# Mutations at a nanobody interface with a GIY-YIG nuclease

The target is a GIY-YIG nuclease from Xanthomonadales, possibly a single domain of the protein.

Target sequence: MERQPCVYLLASARNGTIYVGVTSDLVTRIWQHREHVAGGFSARHDVTRLVWYEQHDAMESAIQREKRIKKWNREWKLRLIDSSNPSWRDLWPEIIGAVPTANVHGSPPSRG

Starting nanobody (both chains are numbered sequentially): EVQLVESGGGLVQAGGSLRLSCVASGITVSKARLAWYRQPPGNERDWVATIYKDYTYYADSVKGRFTVSRDNAKNTLYLQMNSLEPEDTATYYCWDVRNRIWGQGTLVTVSS

A model of the two together, with the target as the first chain:
Amino acid sequence: MERQPCVYLLASARNGTIYVGVTSDLVTRIWQHREHVAGGFSARHDVTRLVWYEQHDAMESAIQREKRIKKWNREWKLRLIDSSNPSWRDLWPEIIGAVPTANVHGSPPSRG
Amino acid sequence: EVQLVESGGGLVQAGGSLRLSCVASGITVSKARLAWYRQPPGNERDWVATIYKDYTYYADSVKGRFTVSRDNAKNTLYLQMNSLEPEDTATYYCWDVRNRIWGQGTLVTVSS
């Protein structure tokens, strides 16, 4: 299956501007943000560092999760990033396979 | 089951060229996120290149010298290596990013 429903957070820098998005193809979508080909908010604010993502089984669950996270205040979004990625490292190398990490998706959601 | 089988390695003089092949089964190469890695003697595996859809990504050390491609009819991934240097000596591996499957590797030795 080619589709990879994901909710993701981009940041301009550590503790910088945060963008919340959803996609069925994480690699393509993050590439678009990084190359500024997607345009819009992320391009105007240089918000391109992938700092968090969550894979889902279905687009519907990813969209609902994305809508909930968008309503969170900034503090809750920061906690989400800090809990899994406290150094706010760019996760792009991980999703393109440039870092061979065991079990990167070892516990994907089985409930959508 | 997913299997990846590399071939095409051998001994080559510095400045020479070599093309590696990775024949896949259990996946469709045109839809997969596939990478080449290499492991120099006594060192860890280093990322070389990734291909996904129409996108290619390269480590800085090989840009302009190496080209990743595929032949969908043969379900095969290629790595064309030009202007080879002794530091390119390594066992080269094909890697399926999603399924976390390595091939068995093919040895490339570049003599000065």
């Amino acid at each position: 299956m080619e589709r990879q429903p994901c909710v993701y957070l981009l940041a301009s820098a550590r503790n910088g501007t945060i963008y919340v998005g959803v996609t069925s193809d994480l690699v393509t979508r993050i590439w678009q943000h990084r190359e500024h080909v997607a345009g819009g908010f992320s391009a105007r604010h240089d918000v391109t560092r992938l700092v968090w993502y969550e894979q889902h089984d279905a687009m519907e669950s990813a969209i609902q999760r994305e809508k909930r996270i968008k309503k969170w205040n900034r503090e809750w979004k920061l906690r989400l990033i800090d809990s899994s990625n406290p150094s706010w490292r760019d996760l792009w190398p991980e999703i393109i396979g440039a870092v061979p990490t065991a079990n990167v998706h070892g516990s994907p959601p089985s409930r959508g | 089951e997913v299997q990846l089988v590399e071939s095409g390695g051998g001994l080559v003089q510095a400045g020479g060229s070599l093309r590696l092949s990775c024949v896949a089964s259990g996946i469709t190469v045109s839809k997969a996120r596939l990478a080449w890695y290499r492991q120099p003697p006594g060192n860890e595996r280093d990322w070389v290149a990734t291909i996904y859809k129409d996108y290619t990504y390269y480590a800085d050390s090989v840009k302009g010298r190496f080209t990743v491609s595929r032949d969908n009819a043969k379900n095969t991934l290629y790595l064309q290596m030009n202007s080879l240097e002794p530091e390119d000596t390594a066992t080269y591996y094909c890697w399926d990013v999603r399924n976390r499957i390595w091939g068995q590797g093919t040895l490339v030795t570049v003599s000065s």

All structures and outcomes are computed, not measured, and each effect comes from comparing predicted interfaces.

## The CDR loops around target Asp25, Val27 and Ile96

Due to R33F+V97P, the predicted interaction is undermined. Binder Arg33 originally rests on target Val27 and hydrogen-bonds to the Ile95 backbone, while binder Val97 lies against target Gly97. Phenylalanine cannot make that bond and proline constrains CDR3, but with no reliable pose, neither can be singled out.

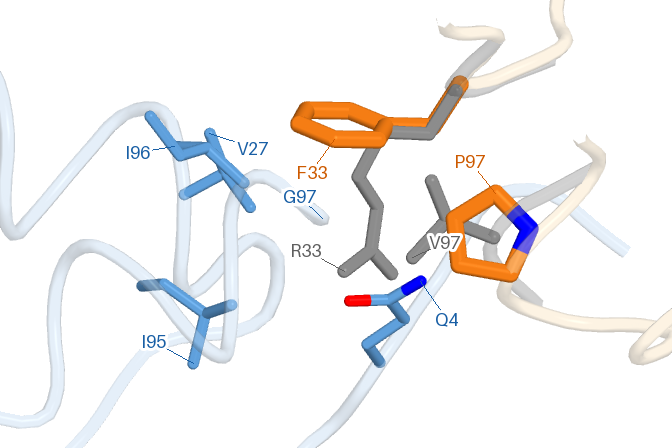
R33F+V97P overlaid on the earlier pose near target Val27, Ile95 and Gly97, with old side chains gray, new ones orange and target residues blue. Throughout, dashed lines are the polar contacts of just the one model drawn; the text counts only contacts that most of the models share.

Scoring Y52R+R100T suggests poorer binding to the target. Binder Tyr52 hydrogen-bonds to target Asp25 and covers both it and Val27, whereas binder Arg100 only grazes a loop. The mutant's placement is uncertain; a flexible arginine may substitute poorly for the ring despite its complementary charge.

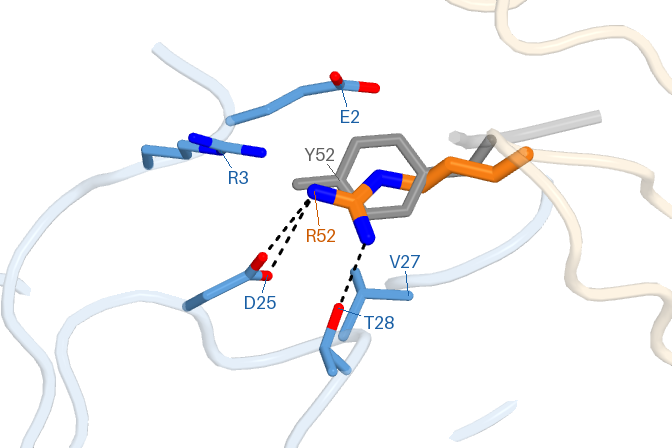
Y52R beside target Asp25, Val27 and Thr28.

Carrying Y57A+V97A, the modelled complex appears less stable than the running best, still the starting design. Binder Tyr57 sits against target Trp92 and Ile96. Both mutations remove nonpolar surface from contacting positions, which may explain why no dependable pose emerges.

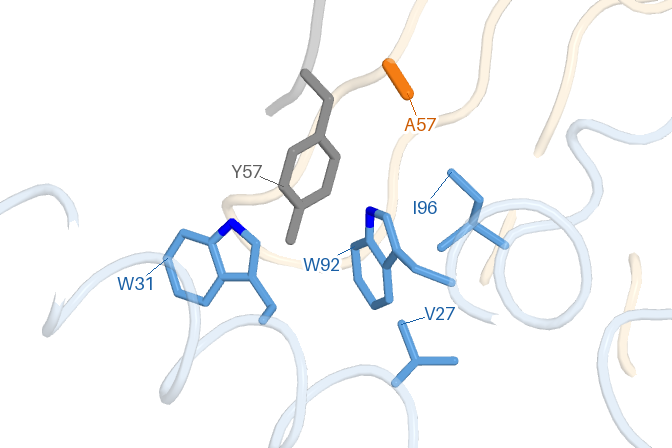
Y57A beside target Trp31, Trp92 and Ile96.

The K53E+R100Y mutant is predicted to bind the target worse. Binder Lys53 forms a salt bridge with target Asp25, so glutamate would bring like charges together. Repulsion is plausible, although the pose is unresolved and the tyrosine may contribute.

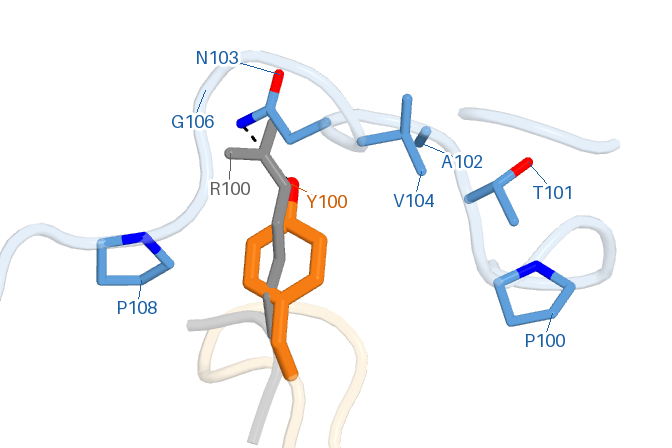
R100Y beside the target loop containing Thr101, Val104 and Gly106.

With Y57G+R100V, the computed interaction weakens. Glycine leaves binder position 57 without a side chain to cover target Trp92 and Ile96. That probably matters more than replacing the peripheral Arg100, but there is no trustworthy structure to confirm it.

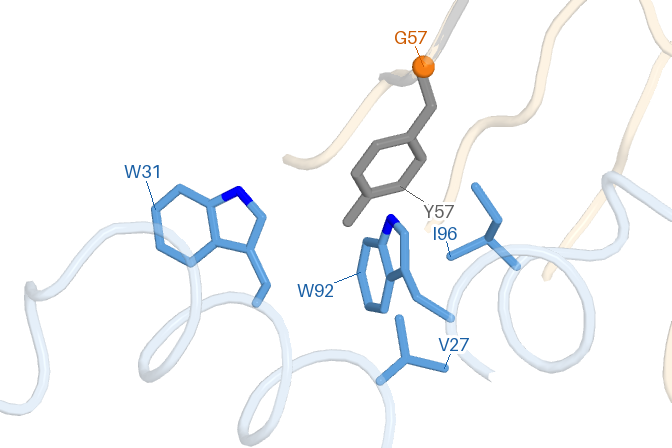
Y57G overlaid on the earlier pose near target Trp92 and Ile96.

Evaluating Y57R+R100I points to poorer predicted binding. Arginine keeps binder position 57 large but puts a charge where the ring meets hydrophobic target Trp92 and Ile96. The mutant finds no convincing pose, hinting that size alone is insufficient here.

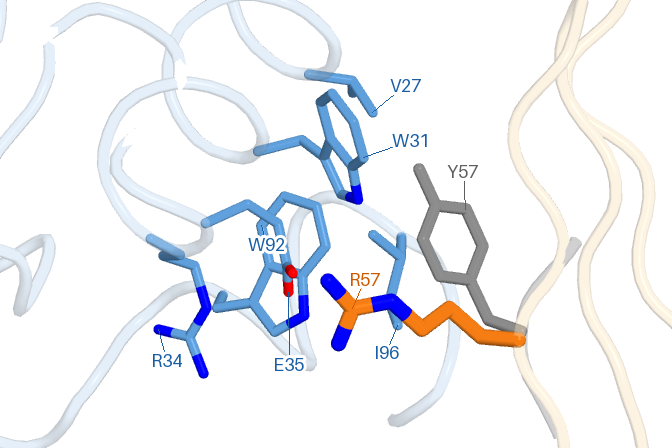
Y57R overlaid on the earlier pose near target Trp31, Trp92 and Ile96.

Carrying R33L+D54E, the modelled complex appears more stable than the running best, and both mutations are carried forward. Binder Leu33 gives up arginine's contacts with target Val27 and Ile95 and settles against Ile96. The pose shifts, and binder Trp47 loses its own Ile96 contact. Neither Asp54 nor Glu54 of the binder touches the target consistently. A nonpolar residue may suit this hydrophobic patch, though its effect is not isolated.

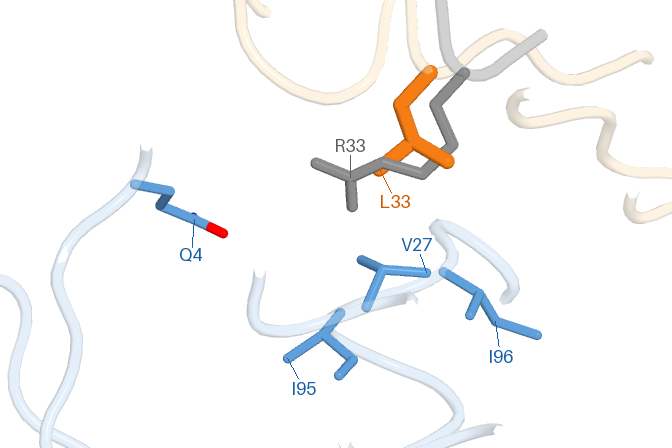
R33L beside target Val27, Ile95 and Ile96.

## CDR3 and the loop at target Gly97

The V97S+R100Q mutant is expected to bind worse than the new running best. Binder Ser97 loses valine's steady contact with target Gly97. In a shifted pose, binder Gln100 reaches target Ala102 and binder Trp95 meets Gly97, but these gains apparently do not compensate.

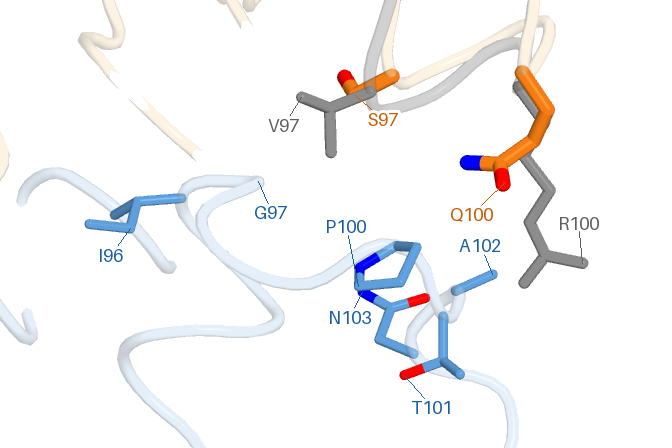
V97S+R100Q beside target Gly97, Thr101 and Ala102.

Due to A35V+V97A, the predicted interaction is severely undermined. Binder Ala35 just brushes target Gly97, against which binder Val97 rests. Enlarging one and shrinking the other could spoil the fit around the target backbone, though the resulting arrangement is uncertain.

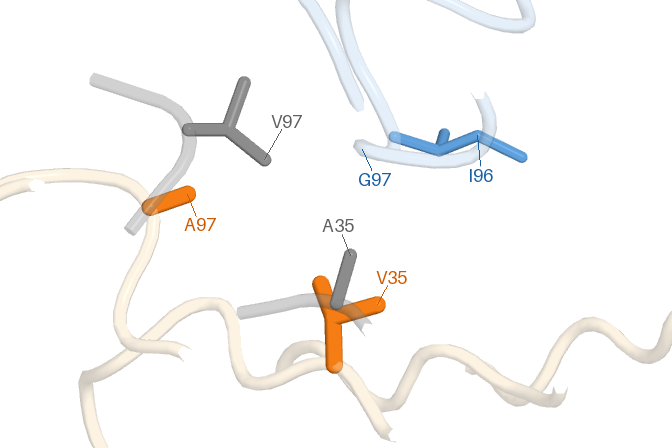
A35V+V97A beside target Ile96 and Gly97.

## CDR2 and its neighbors along the target helices

Scoring Y52K+Y55W suggests much poorer binding. Lysine removes the binder ring that spans target Asp25 and Val27, while tryptophan enlarges the one lying on target Trp31. No credible pose remains to distinguish lost packing from crowding.

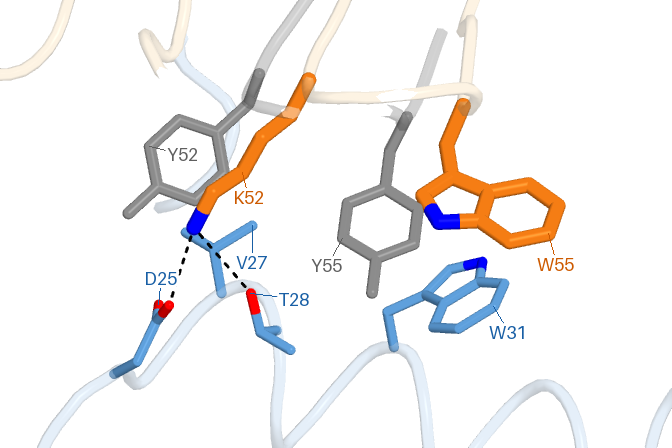
Y52K+Y55W beside target Asp25, Val27 and Trp31.

Carrying K53Y+V97L, the modelled complex appears far less stable than the running best. There, binder Lys53 pairs with target Asp25 and also hydrogen-bonds to Thr28. Tyrosine cannot keep the salt bridge, and leucine may be too bulky against target Gly97. Both explanations are tentative without a settled pose.

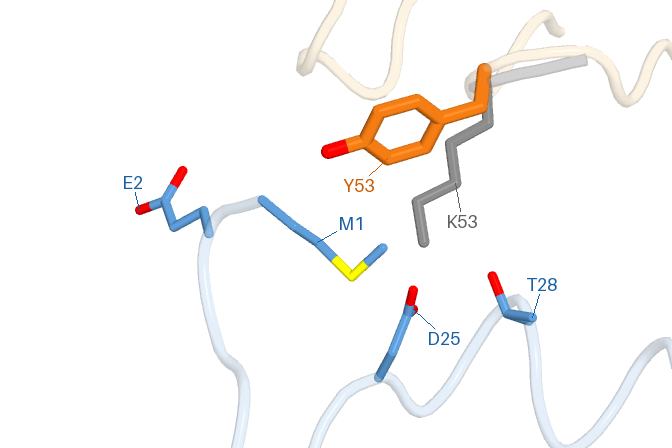
K53Y overlaid on the earlier pose near target Asp25 and Thr28.

The L33Y+R100I mutant is predicted to bind much worse. Tyrosine replaces the binder leucine on target Ile96, and isoleucine replaces a marginally involved arginine. A hydroxyl may be hard to accommodate in the nonpolar patch, but the mutant cannot be placed well enough to tell.

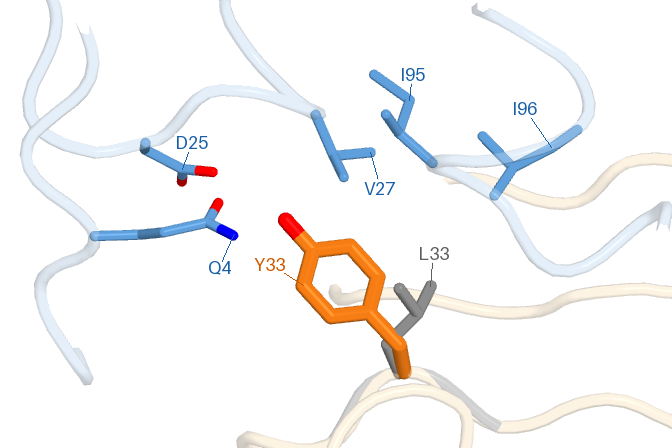
L33Y overlaid on the earlier pose near target Val27, Ile95 and Ile96.

With T50Q+Y55F, the computed interaction weakens sharply and the pose becomes unreliable. Binder Thr50 touches target Ile96 and hydrogen-bonds to its backbone, a short-range arrangement that the longer glutamine may not reproduce. Phe55 keeps a ring that could meet target Trp31, although the missing hydroxyl may also matter.

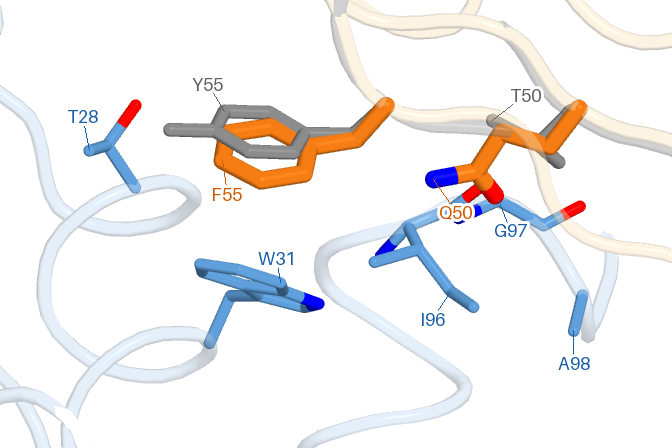
T50Q+Y55F overlaid on the earlier pose near target Trp31 and Ile96.

Evaluating Y52F+Y55K points to poorer predicted binding. Binder Phe52 loses the hydrogen bond to target Asp25 and lies on Val27, Thr28 and Trp31, while binder Lys55 leaves Trp31 for a salt bridge with target Glu35. As the pose shifts, binder Leu33, Lys53 and Arg98 gain contacts with target Val27, Trp31 and Thr28, respectively, but Lys53 loses its salt bridge to Asp25. The new contacts seem not to make up for releasing that aspartate.

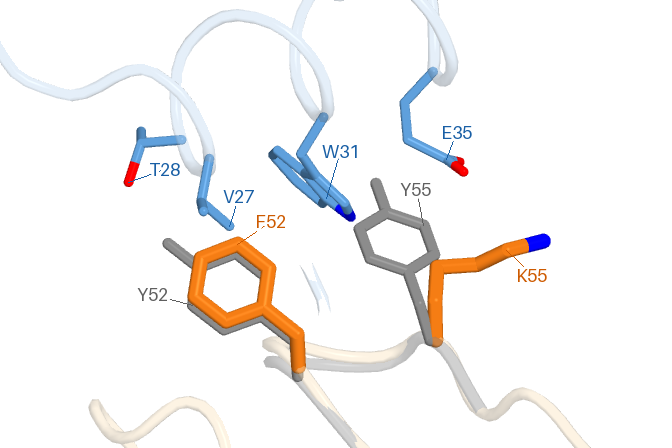
Y52F+Y55K near target Val27, Trp31 and Glu35, with the old binder overlaid on the new pose.

Carrying Y52K+Y57H, the modelled complex appears far less stable than the running best. Binder Tyr57 there touches target Trp31, Trp92 and Ile96, which the smaller, more polar histidine may cover poorly. Lys52 again removes the ring at target Asp25, and no clear pose separates the two effects.

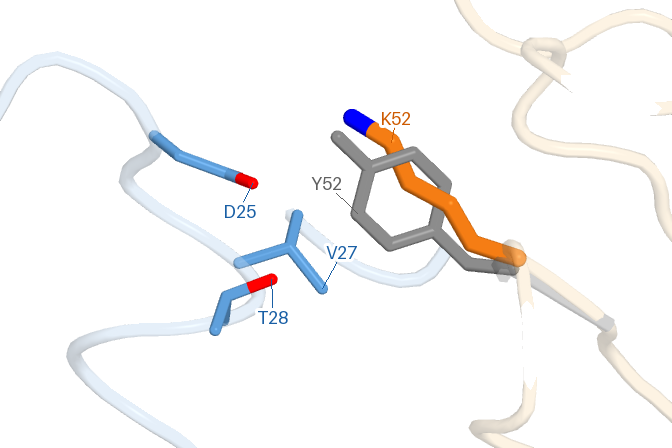
Y52K overlaid on the earlier pose near target Asp25 and Val27.

The L33G+R98Y mutant is expected to bind much worse. Glycine removes the binder side chain on target Ile96, possibly leaving a cavity. Binder Arg98 only skims target Gln4, Asp25 and Val27, but its charge could help near the aspartate. The mutant's own contacts are unresolved.

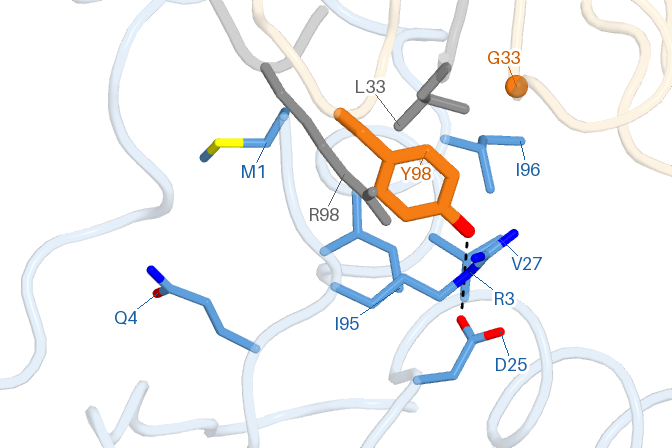
L33G+R98Y beside target Asp25, Val27 and Ile96.

Due to L33F+Y57F, the predicted interaction is reinforced, and this mutant becomes the running best. Binder Phe33 keeps target Ile96 and adds Val27, while binder Phe57 adds Val27 to its contacts with Trp31, Trp92 and Ile96. The pose shifts: binder Trp47 regains Ile96, Tyr37 meets target Ala98 and Tyr55 meets target Thr28, although Thr50 no longer packs against Ile96. Two nonpolar rings plausibly fill the patch better, but the credit belongs to the pair. Phe33 also appeared in R33F+V97P, so that loss may reflect the proline or the different background.

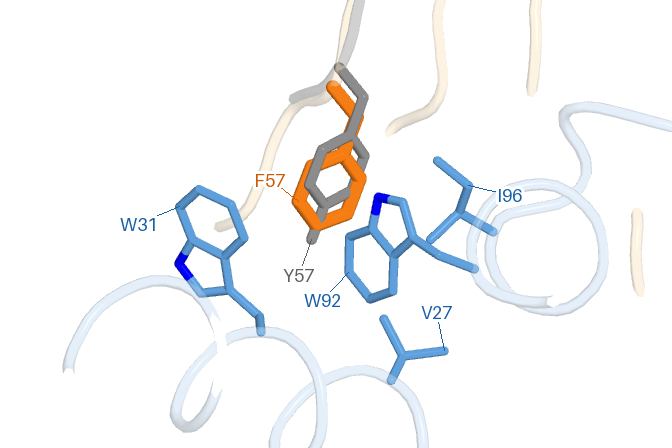
Y57F beside target Val27, Trp31, Trp92 and Ile96.

Scoring Y52L+V97S suggests much poorer binding than the running best. Leucine cannot hydrogen-bond to target Asp25 as binder Tyr52 does, and serine offers less surface to target Gly97. No well-defined pose results, and either loss could be responsible.

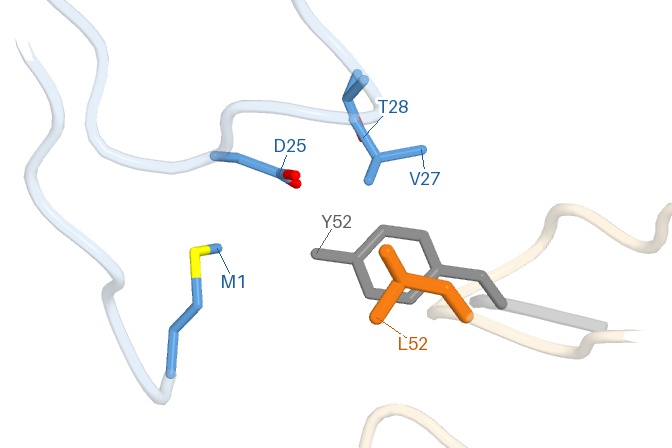
Y52L beside target Asp25, Val27 and Thr28.

## The whole interface

The best design overall carries R33F+D54E+Y57F. It is predicted to bind far better than the start, with moderate confidence in the interface.

Final sequence: EVQLVESGGGLVQAGGSLRLSCVASGITVSKAFLAWYRQPPGNERDWVATIYKEYTFYADSVKGRFTVSRDNAKNTLYLQMNSLEPEDTATYYCWDVRNRIWGQGTLVTVSS

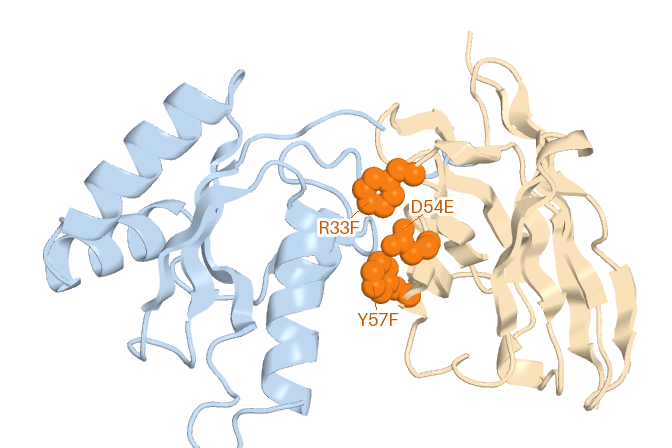
The final complex, with the target pale blue, the binder pale orange and side chains that differ from the start as orange spheres.

The predictions favor nonpolar rings at binder positions 33 and 57, covering the patch formed by target Val27, Trp31, Trp92 and Ile96. Binder Trp47 and Tyr55 flank them, on Ile96 and Trp31 respectively. At the polar edge, they favor holding target Asp25 with both the Tyr52 hydrogen bond and the Lys53 salt bridge.

Along target residues 96 to 99, the preferred binder keeps backbone hydrogen bonds from Thr50 and Tyr37, with a compact Val97 against Gly97. Framework Arg45 and Trp102 meet target Pro108, though neither is tested, and Glu54 has no evident role.

Because every mutant pairs two mutations, preferences at single positions remain inferences. The predictions argue against replacing binder Tyr52, Lys53 or Val97, lengthening Thr50, placing glycine or tyrosine at position 33, or putting a small, charged or more polar residue at position 57.